The target is a YbjN domain-containing protein from Acinetobacter, and the sequence used here may be a single domain of it. Its binding site is built mostly from strands, with neighbouring loops and a little helix, and offers nonpolar side chains alongside polar and acidic ones.

Target sequence: MGMNIAGCIVKKVITSQYDLEELFGAELEFQGDISFAEACDLERDENTIDVYCNAVGCLIIYHAGQSYDVSDVKEDIIQFVLFSLANSYFFEQYHEGKLQRRYMTVNGEVHEDEGTGVLQEGDDVEAIVKQLLDDFLEEPIAKQLDQLELQRYAFIEQDQDDEGDEIDTTPKLPH

The starting design is a 72-residue minibinder: MSEEEKEEKRERLVKTLTDAAEKVVENDEDVPEYEGAEFPILYYLGFTREDVDELREFFREAVEELRRERGR

In silico complex, binder last:
């Protein structure tokens, strides 16, 4: 059974919600502690992120259908999508803001293969991400994921897109 | 990404998605709940939301057409 999540692993000390808000460039609302199983639930709210931080860095998990621009992060960071239901995987690793490895498959077919380092064709992307998780955070997390507790945050939405929700007399969200 | 690079990547994706649609119908599988779950990773290739929506619709239509042809 494979995972169906997106996320990143960042080697940056995060000690507060404000640090997270700075990282994502957006306001967040803490919603509580959740289990790793809840973080991997494909039916989860798409507008949330789940965060585990230690003294070295953070694992951040979000809905497999979400992406966030991490190009401004200067710390070492890995961005990934593990989507076993469609045999599709994405991996991108930056060192000091420079791309070191990009690897992507769609329906088992390699579509991106740039840089050097981890991941050859046929490699188990999920297994590689788990190895790097332990290396990045300097903690044996991967074998204890079932027991991992994460903090869930929701993005505070301030924009409407153009999908037609223009006329609304309900109270606006506070700024 | 140049217009030419984007078109080349799109052509490769159309072929991959056509193959995926054939597998969905051949195996009598459900299309994932958010329809073509492999589409979110396309943002990492530099596609816009509009591009992704077009590819998602292409995939959905391909599955529907194949099902009608095969009585599924």
């Amino acid at each position: 059974m494979g995972m169906n999540i997106a996320g990143c692993i960042v080697k940056k000390v995060i000690t507060s919600q404000y640090d997270l808000e700075e990282l994502f460039g957006a306001e967040l609302e803490f919603q509580g502690d959740i289990s790793f199983a809840e973080a991997c639930d494909l039916e989860r709210d798409e507008n949330t992120i789940d965060v585990y931080c230690n003294a070295v860095g953070c694992l951040i998990i979000y809905h497999a259908g979400q992406s966030y621009d991490v190009s401004d992060v200067k710390e070492d960071i890995i961005q990934f999508v593990l989507f076993s239901l469609a045999n599709s995987y994405f991996f991108e690793q930056y060192h000091e803001g420079k791309l070191q490895r990009r690897y992507m498959t769609v329906n088992g077919e390699v579509h991106e293969d740039e840089g050097t380092g981890v991941l050859q064709e046929g490699d188990d992307v999920e297994a590689i991400v788990k190895q790097l998780l332990d290396d990045f955070l300097e903690e044996p997390i991967a074998k204890q994921l079932d027991q991992l507790e994460l903090q869930r945050y929701a993005f505070i939405e301030q924009d409407q897109d153009d999908e037609g929700d223009e006329i609304d007399t309900t109270p606006k969200l506070p700024h | 990404m140049s217009e030419e690079e984007k078109e080349e990547k799109r052509e490769r994706l159309v072929k991959t998605l056509t193959d995926a649609a054939e597998k969905v119908v051949e195996n009598d599988e459900d299309v994932p709940e958010y329809e073509g779950a492999e589409f979110p990773i396309l943002y990492y290739l530099g596609f816009t939301r509009e591009d992704v929506d077009e590819l998602r619709e292409f995939f959905r239509e391909a599955v529907e057409e194949l099902r009608r042809e095969r009585g599924r």

The binder's first helix lies against the target's Val106, Asn107 and the stretch from Glu109 to Glu112. Its second helix covers a patch that includes the target's Val81, Phe83, Phe90 and Met104.

All structures and changes in binding described here are computed, and none has been checked by experiment. Each trial makes one mutation in the incumbent, the best design so far, and is judged against it.

## Trial 1: Leu42 to Lys

The binder's Leu42, in the second helix, only grazes the target's Met104. With Lys in its place, the design is predicted to bind more weakly, and the starting design stays. The variant cannot be placed on the target with confidence. So light a contact explains little, though Leu42 may help support the binder's own fold.

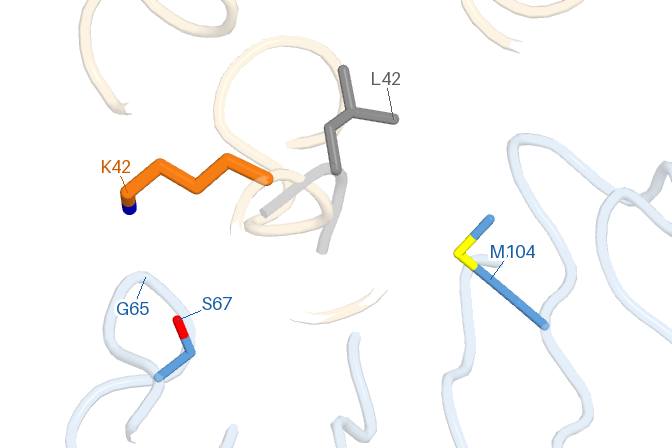
Leu42 to Lys near the target's Gly65, Ser67 and Met104, with the old side chain in gray, the new one in orange and target residues in blue. The close-ups each come from a single predicted structure, whose polar contacts are dashed; a bond that most other predictions lack is treated as absent in the text.

## Trial 2: Tyr44 to Leu

Also in the second helix, the binder's Tyr44 rests against the target's Ser67, Gln79, Val81 and Phe90. The Leu variant scores below the incumbent and is dropped. Its binding geometry is uncertain. Leucine is nonpolar but lacks the ring and hydroxyl that probably let tyrosine span this partly polar surface.

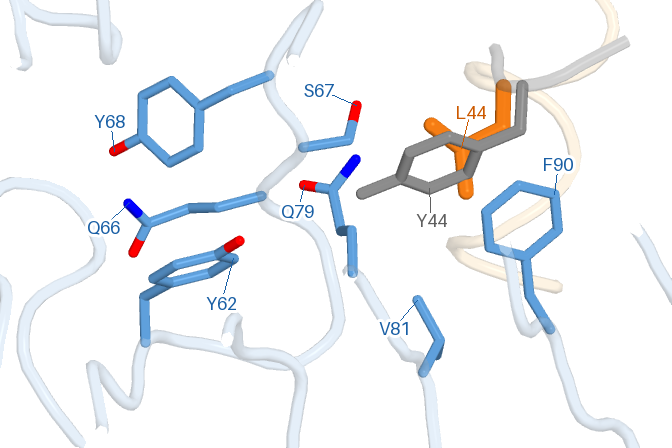
Tyr44 to Leu, with target residues including Ser67, Gln79, Val81 and Phe90.

## Trial 3: Leu13 to Asn

Leu13, in the binder's first helix, leans on the target's His111. Changing it to Asn gives a design predicted to bind far more weakly, so Leu stays. No reliable arrangement of the complex emerges. A small polar amide is probably a poor cover for the histidine ring, and asparagine is also less favorable in a helix.

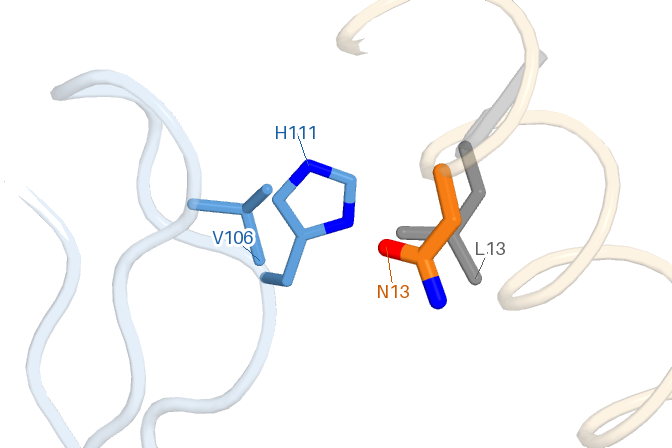
Leu13 to Asn, overlaid on the earlier design's pose, with the target's Val106 and His111.

## Trial 4: Thr16 to Ile

One turn along, the binder's Thr16 touches the target's Val106 and hydrogen bonds to its Glu109 and His111. Ile here scores far below the incumbent and is discarded. The model finds no convincing fit for it. Isoleucine keeps threonine's branched shape but adds bulk and has no hydroxyl, which suggests that the hydrogen bonds, the compact size or both matter.

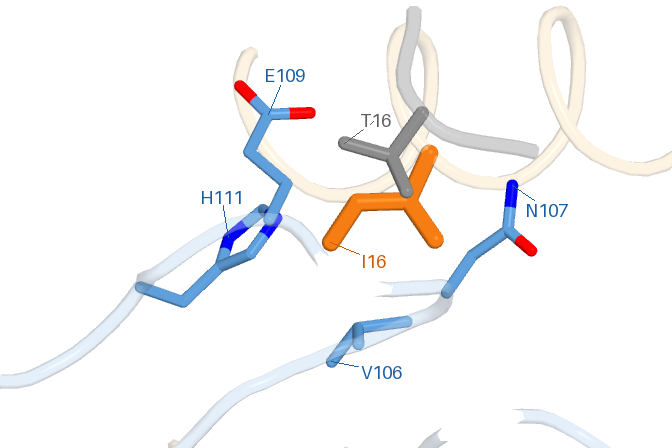
Thr16 to Ile, overlaid on the earlier design's pose, with the target's Val106, Asn107, Glu109 and His111.

## Trial 5: Tyr44 to Asp

This mutation puts Asp where the binder's Tyr44 meets the target's Ser67, Gln79, Val81 and Phe90. The variant is predicted to bind much more weakly and is set aside. Where it would sit is unclear. A short, charged side chain is unlikely to replace a ring against valine and phenylalanine, and burying it would be costly.

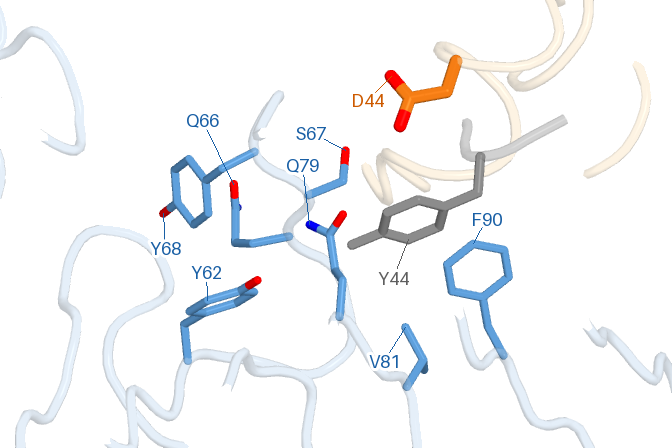
Tyr44 to Asp, overlaid on the earlier design's pose, with target residues including Ser67, Gln79, Val81 and Phe90.

## Trial 6: Tyr44 to Val

Val now replaces the binder's Tyr44 over the same target residues. It scores below the incumbent, which is retained. Again the predicted complex is too uncertain to read contacts from. Valine probably lacks the reach, and together with the leucine result this suggests that nonpolar character alone is not enough.

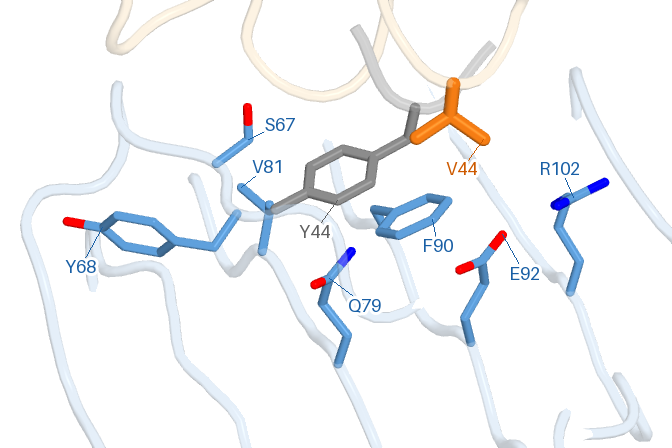
Tyr44 to Val, with target residues including Ser67, Gln79, Val81 and Phe90.

## Trial 7: Arg12 to Leu

In the first helix, the binder's Arg12 lies against the target's His111 and hydrogen bonds to the backbone of Val110 and His111. With Leu, the design is predicted to bind more weakly, and Arg is kept. The variant has no dependable docking position. Leucine's side chain cannot donate hydrogen bonds, so the likely cost is the lost grip on the target's strand.

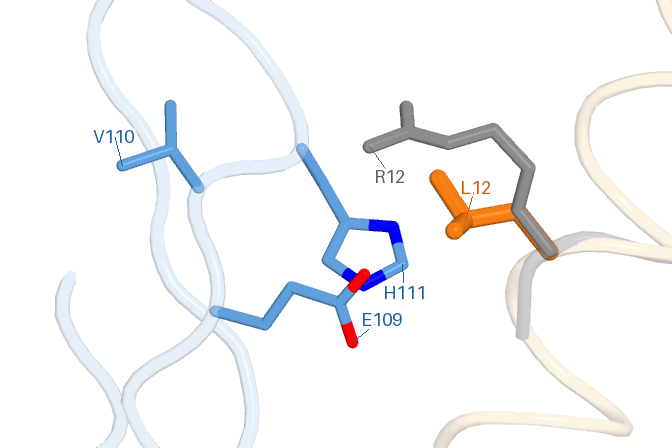
Arg12 to Leu, overlaid on the earlier design's pose, with the target's Glu109, Val110 and His111.

## Trial 8: Lys23 to Ala

Further along that helix, the binder's Lys23 just brushes the target's Asn107. The Ala variant scores about level with the incumbent and does not replace it. Ala23 makes no consistent contact, and the binder's Arg12 loses its hydrogen bond to the target's Val110 backbone. Neither the lysine nor that one bond seems essential in this design.

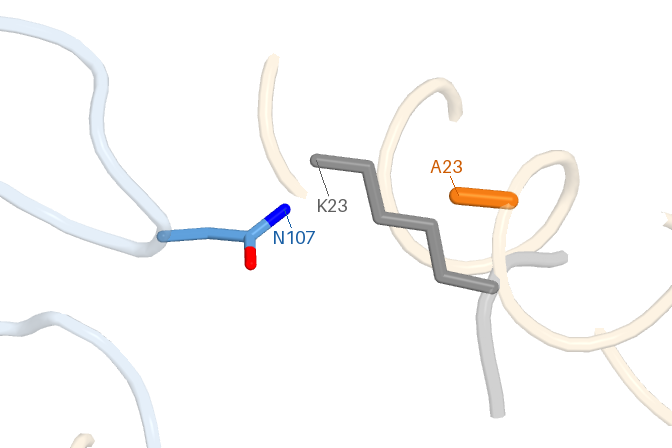
Lys23 to Ala beside the target's Asn107.

## Trial 9: Gly36 to Glu

Gly36, in the binder's second helix, has no regular contact with the target. Changed to Glu, the design is predicted to bind more tightly and becomes the incumbent.

Glu36 itself only skims the target's Leu42 and Phe83. Elsewhere, the binder's Leu13, Glu33 and Tyr34 gain contacts with the target's Val106, Leu85 and Ala86, respectively. Glycine makes helices flexible, so replacing it may steady this one and help its neighbours settle onto the target.

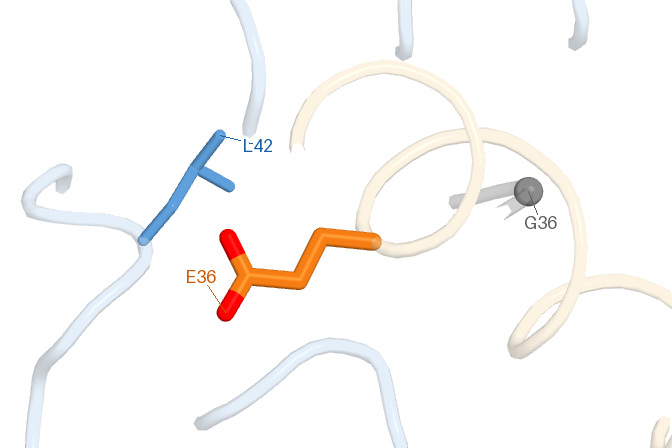
Gly36 to Glu near the target's Leu42, with the old binder overlaid on the new pose.

## Trial 10: Leu13 to Met

The binder's Leu13 now touches both Val106 and His111 of the target. Met at this position scores above the incumbent and is carried forward with Glu36. It meets the same target residues, while the binder's Leu45 gains a contact with His111. Unlike asparagine, methionine preserves a nonpolar surface here. It may fit that space better than leucine, although the contacts do not show how.

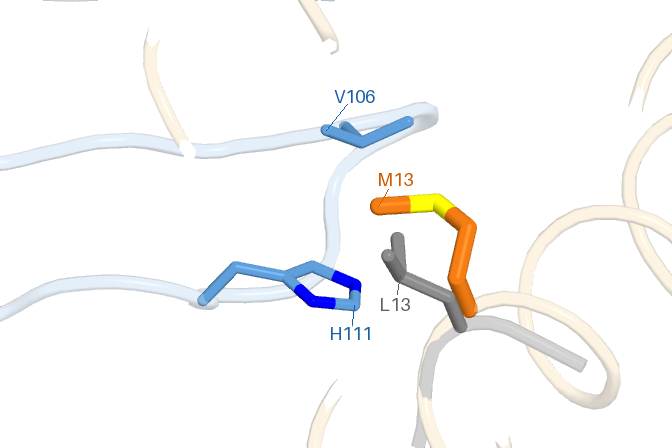
Leu13 to Met against the target's Val106 and His111.

## Trial 11: Tyr44 to Arg

In the current incumbent, the binder's Tyr44 hydrogen bonds to the backbone of the target's Ala64, besides touching Ser67, Gln79, Val81 and Phe90. The Arg variant is predicted to bind far more weakly and is not kept.

Of those contacts, Arg44 retains only Phe90. It forms a salt bridge with the target's Glu92 but comes close to the target's Arg102, which is also positive. The binder's Lys9 meanwhile loses its salt bridge with the target's Glu112. The new ion pair apparently cannot repay these costs.

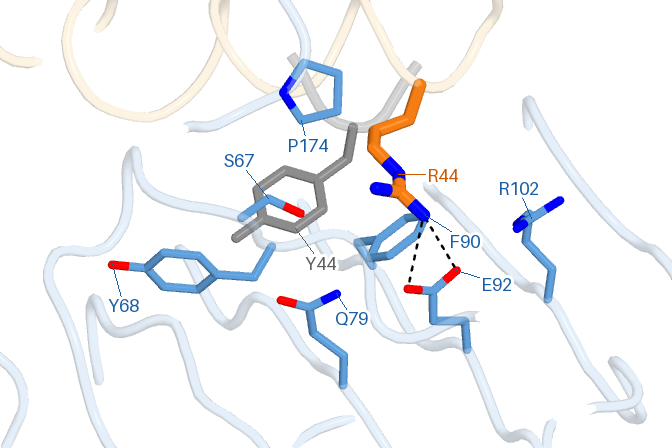
Tyr44 to Arg, with target residues including Phe90, Glu92 and Arg102.

## Trial 12: Ile41 to Leu

Ile41, in the binder's second helix, nestles among the target's Val81, Ser88, Tyr89, Phe90 and Met104. Its isomer Leu scores below the incumbent, so Ile remains.

Leu41 no longer reaches Ser88 or Tyr89, and the helix's other contacts shift. The binder's Glu33 and Ala37 lose the target's Leu85, and its Glu36 approaches the similarly charged target Glu46. The binder's Pro40 trades target Ala64 for Gly65, and its Tyr44 gains a hydrogen bond to target Gln79. Since the two isomers are equally large, the position of the branch probably determines the fit.

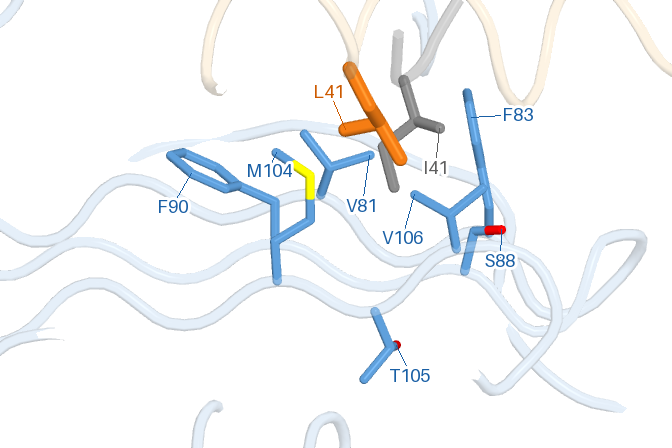
Ile41 to Leu, with target residues including Val81, Ser88, Phe90 and Met104.

## Trial 13: Glu29 to Met

The binder's Glu29 sits in a loop and makes no lasting contact with the target. With Met there, the design is predicted to bind more tightly and takes over as incumbent, keeping Met13 and Glu36.

Met29 lightly touches the target's Leu85, and the binder's Tyr43 gains a contact with the target's Gly65. These small changes do not fully explain the result. Removing a negative charge near an acidic target may also help.

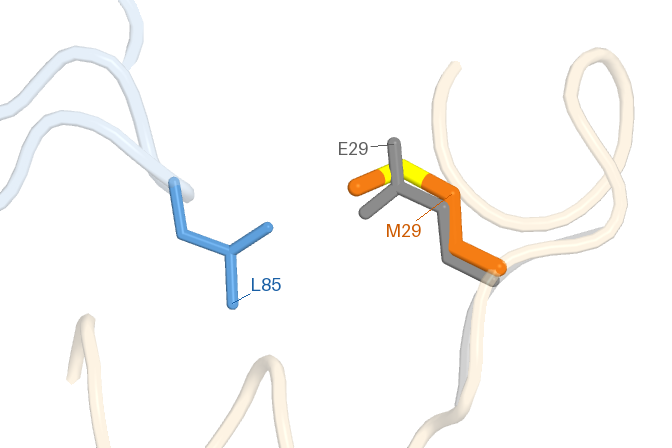
Glu29 to Met near the target's Leu85.

## Trial 14: Met13 to Ile

Here the binder's Met13, against the target's Val106 and His111, becomes Ile. Predicted binding is essentially unchanged, and Met stays. Ile13 keeps both contacts. The binder's Arg12 gains a hydrogen bond to the target's His111 backbone, while its Leu45 loses touch with that residue. The position seems to accept differently shaped nonpolar side chains, so methionine's flexibility is not required.

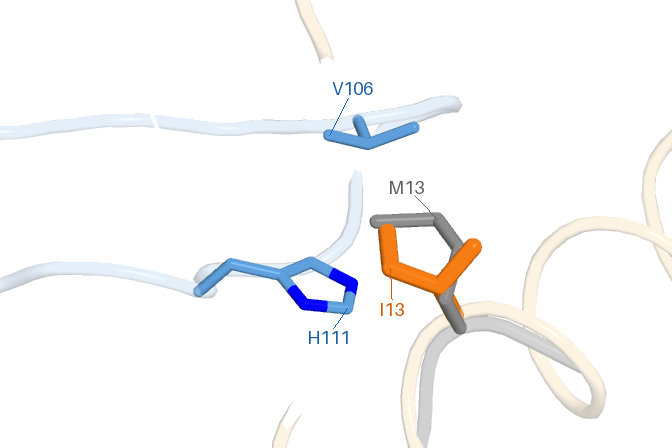
Met13 to Ile against the target's Val106 and His111.

## Trial 15: Ala37 to Asp

Ala37, in the binder's second helix, sits against the target's Leu85. The Asp variant scores far below the incumbent and is discarded. It yields no trustworthy model of the complex. Aspartate probably forces charge and extra bulk into a close nonpolar contact, and it favors helices less than alanine does.

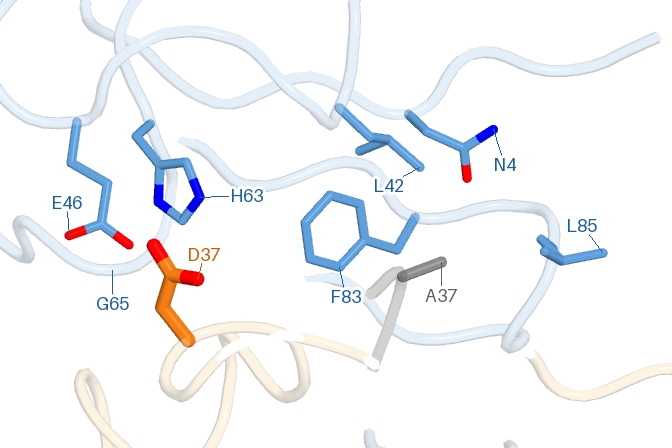
Ala37 to Asp, overlaid on the earlier design's pose, with target residues including Glu46, Phe83 and Leu85.

## The final design

The best design comes from trial 13 and combines Leu13 to Met, Glu29 to Met and Gly36 to Glu. It is predicted to bind far more tightly than the starting design, and its interface is modelled with confidence.

Final sequence: MSEEEKEEKRERMVKTLTDAAEKVVENDMDVPEYEEAEFPILYYLGFTREDVDELREFFREAVEELRRERGR

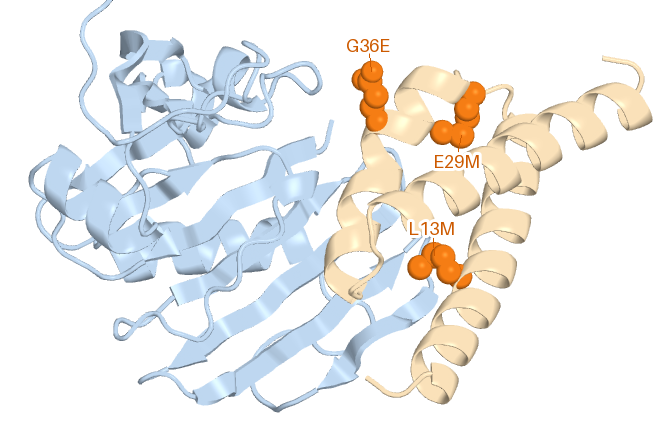
The final complex, with the target in pale blue, the binder in pale orange and side chains that differ from the start as orange spheres.

## What this target wants

The predictions favor a second helix anchored by Ile41 and Tyr44 on the target patch around Val81 and Phe90. Shape appears to matter at both: Leu does not match Ile41, and no replacement tried matches tyrosine's ring and hydroxyl. Binder position 37 does better with small, nonpolar Ala than with Asp, and position 42 with Leu than with Lys.

On the first helix, they favor Thr16 and Arg12 as hydrogen-bonding partners for the target strand from Glu109 to His111. Binder position 13 suits a nonpolar side chain, Met or Ile, against the target's Val106 and His111.

At the margins, they favor Glu over Gly at binder position 36 and Met over Glu at 29, although neither makes much direct contact. The changes to avoid are polar or charged groups in the nonpolar contacts, nonpolar replacements for Thr16 or Arg12, and a salt bridge gained at the expense of close packing.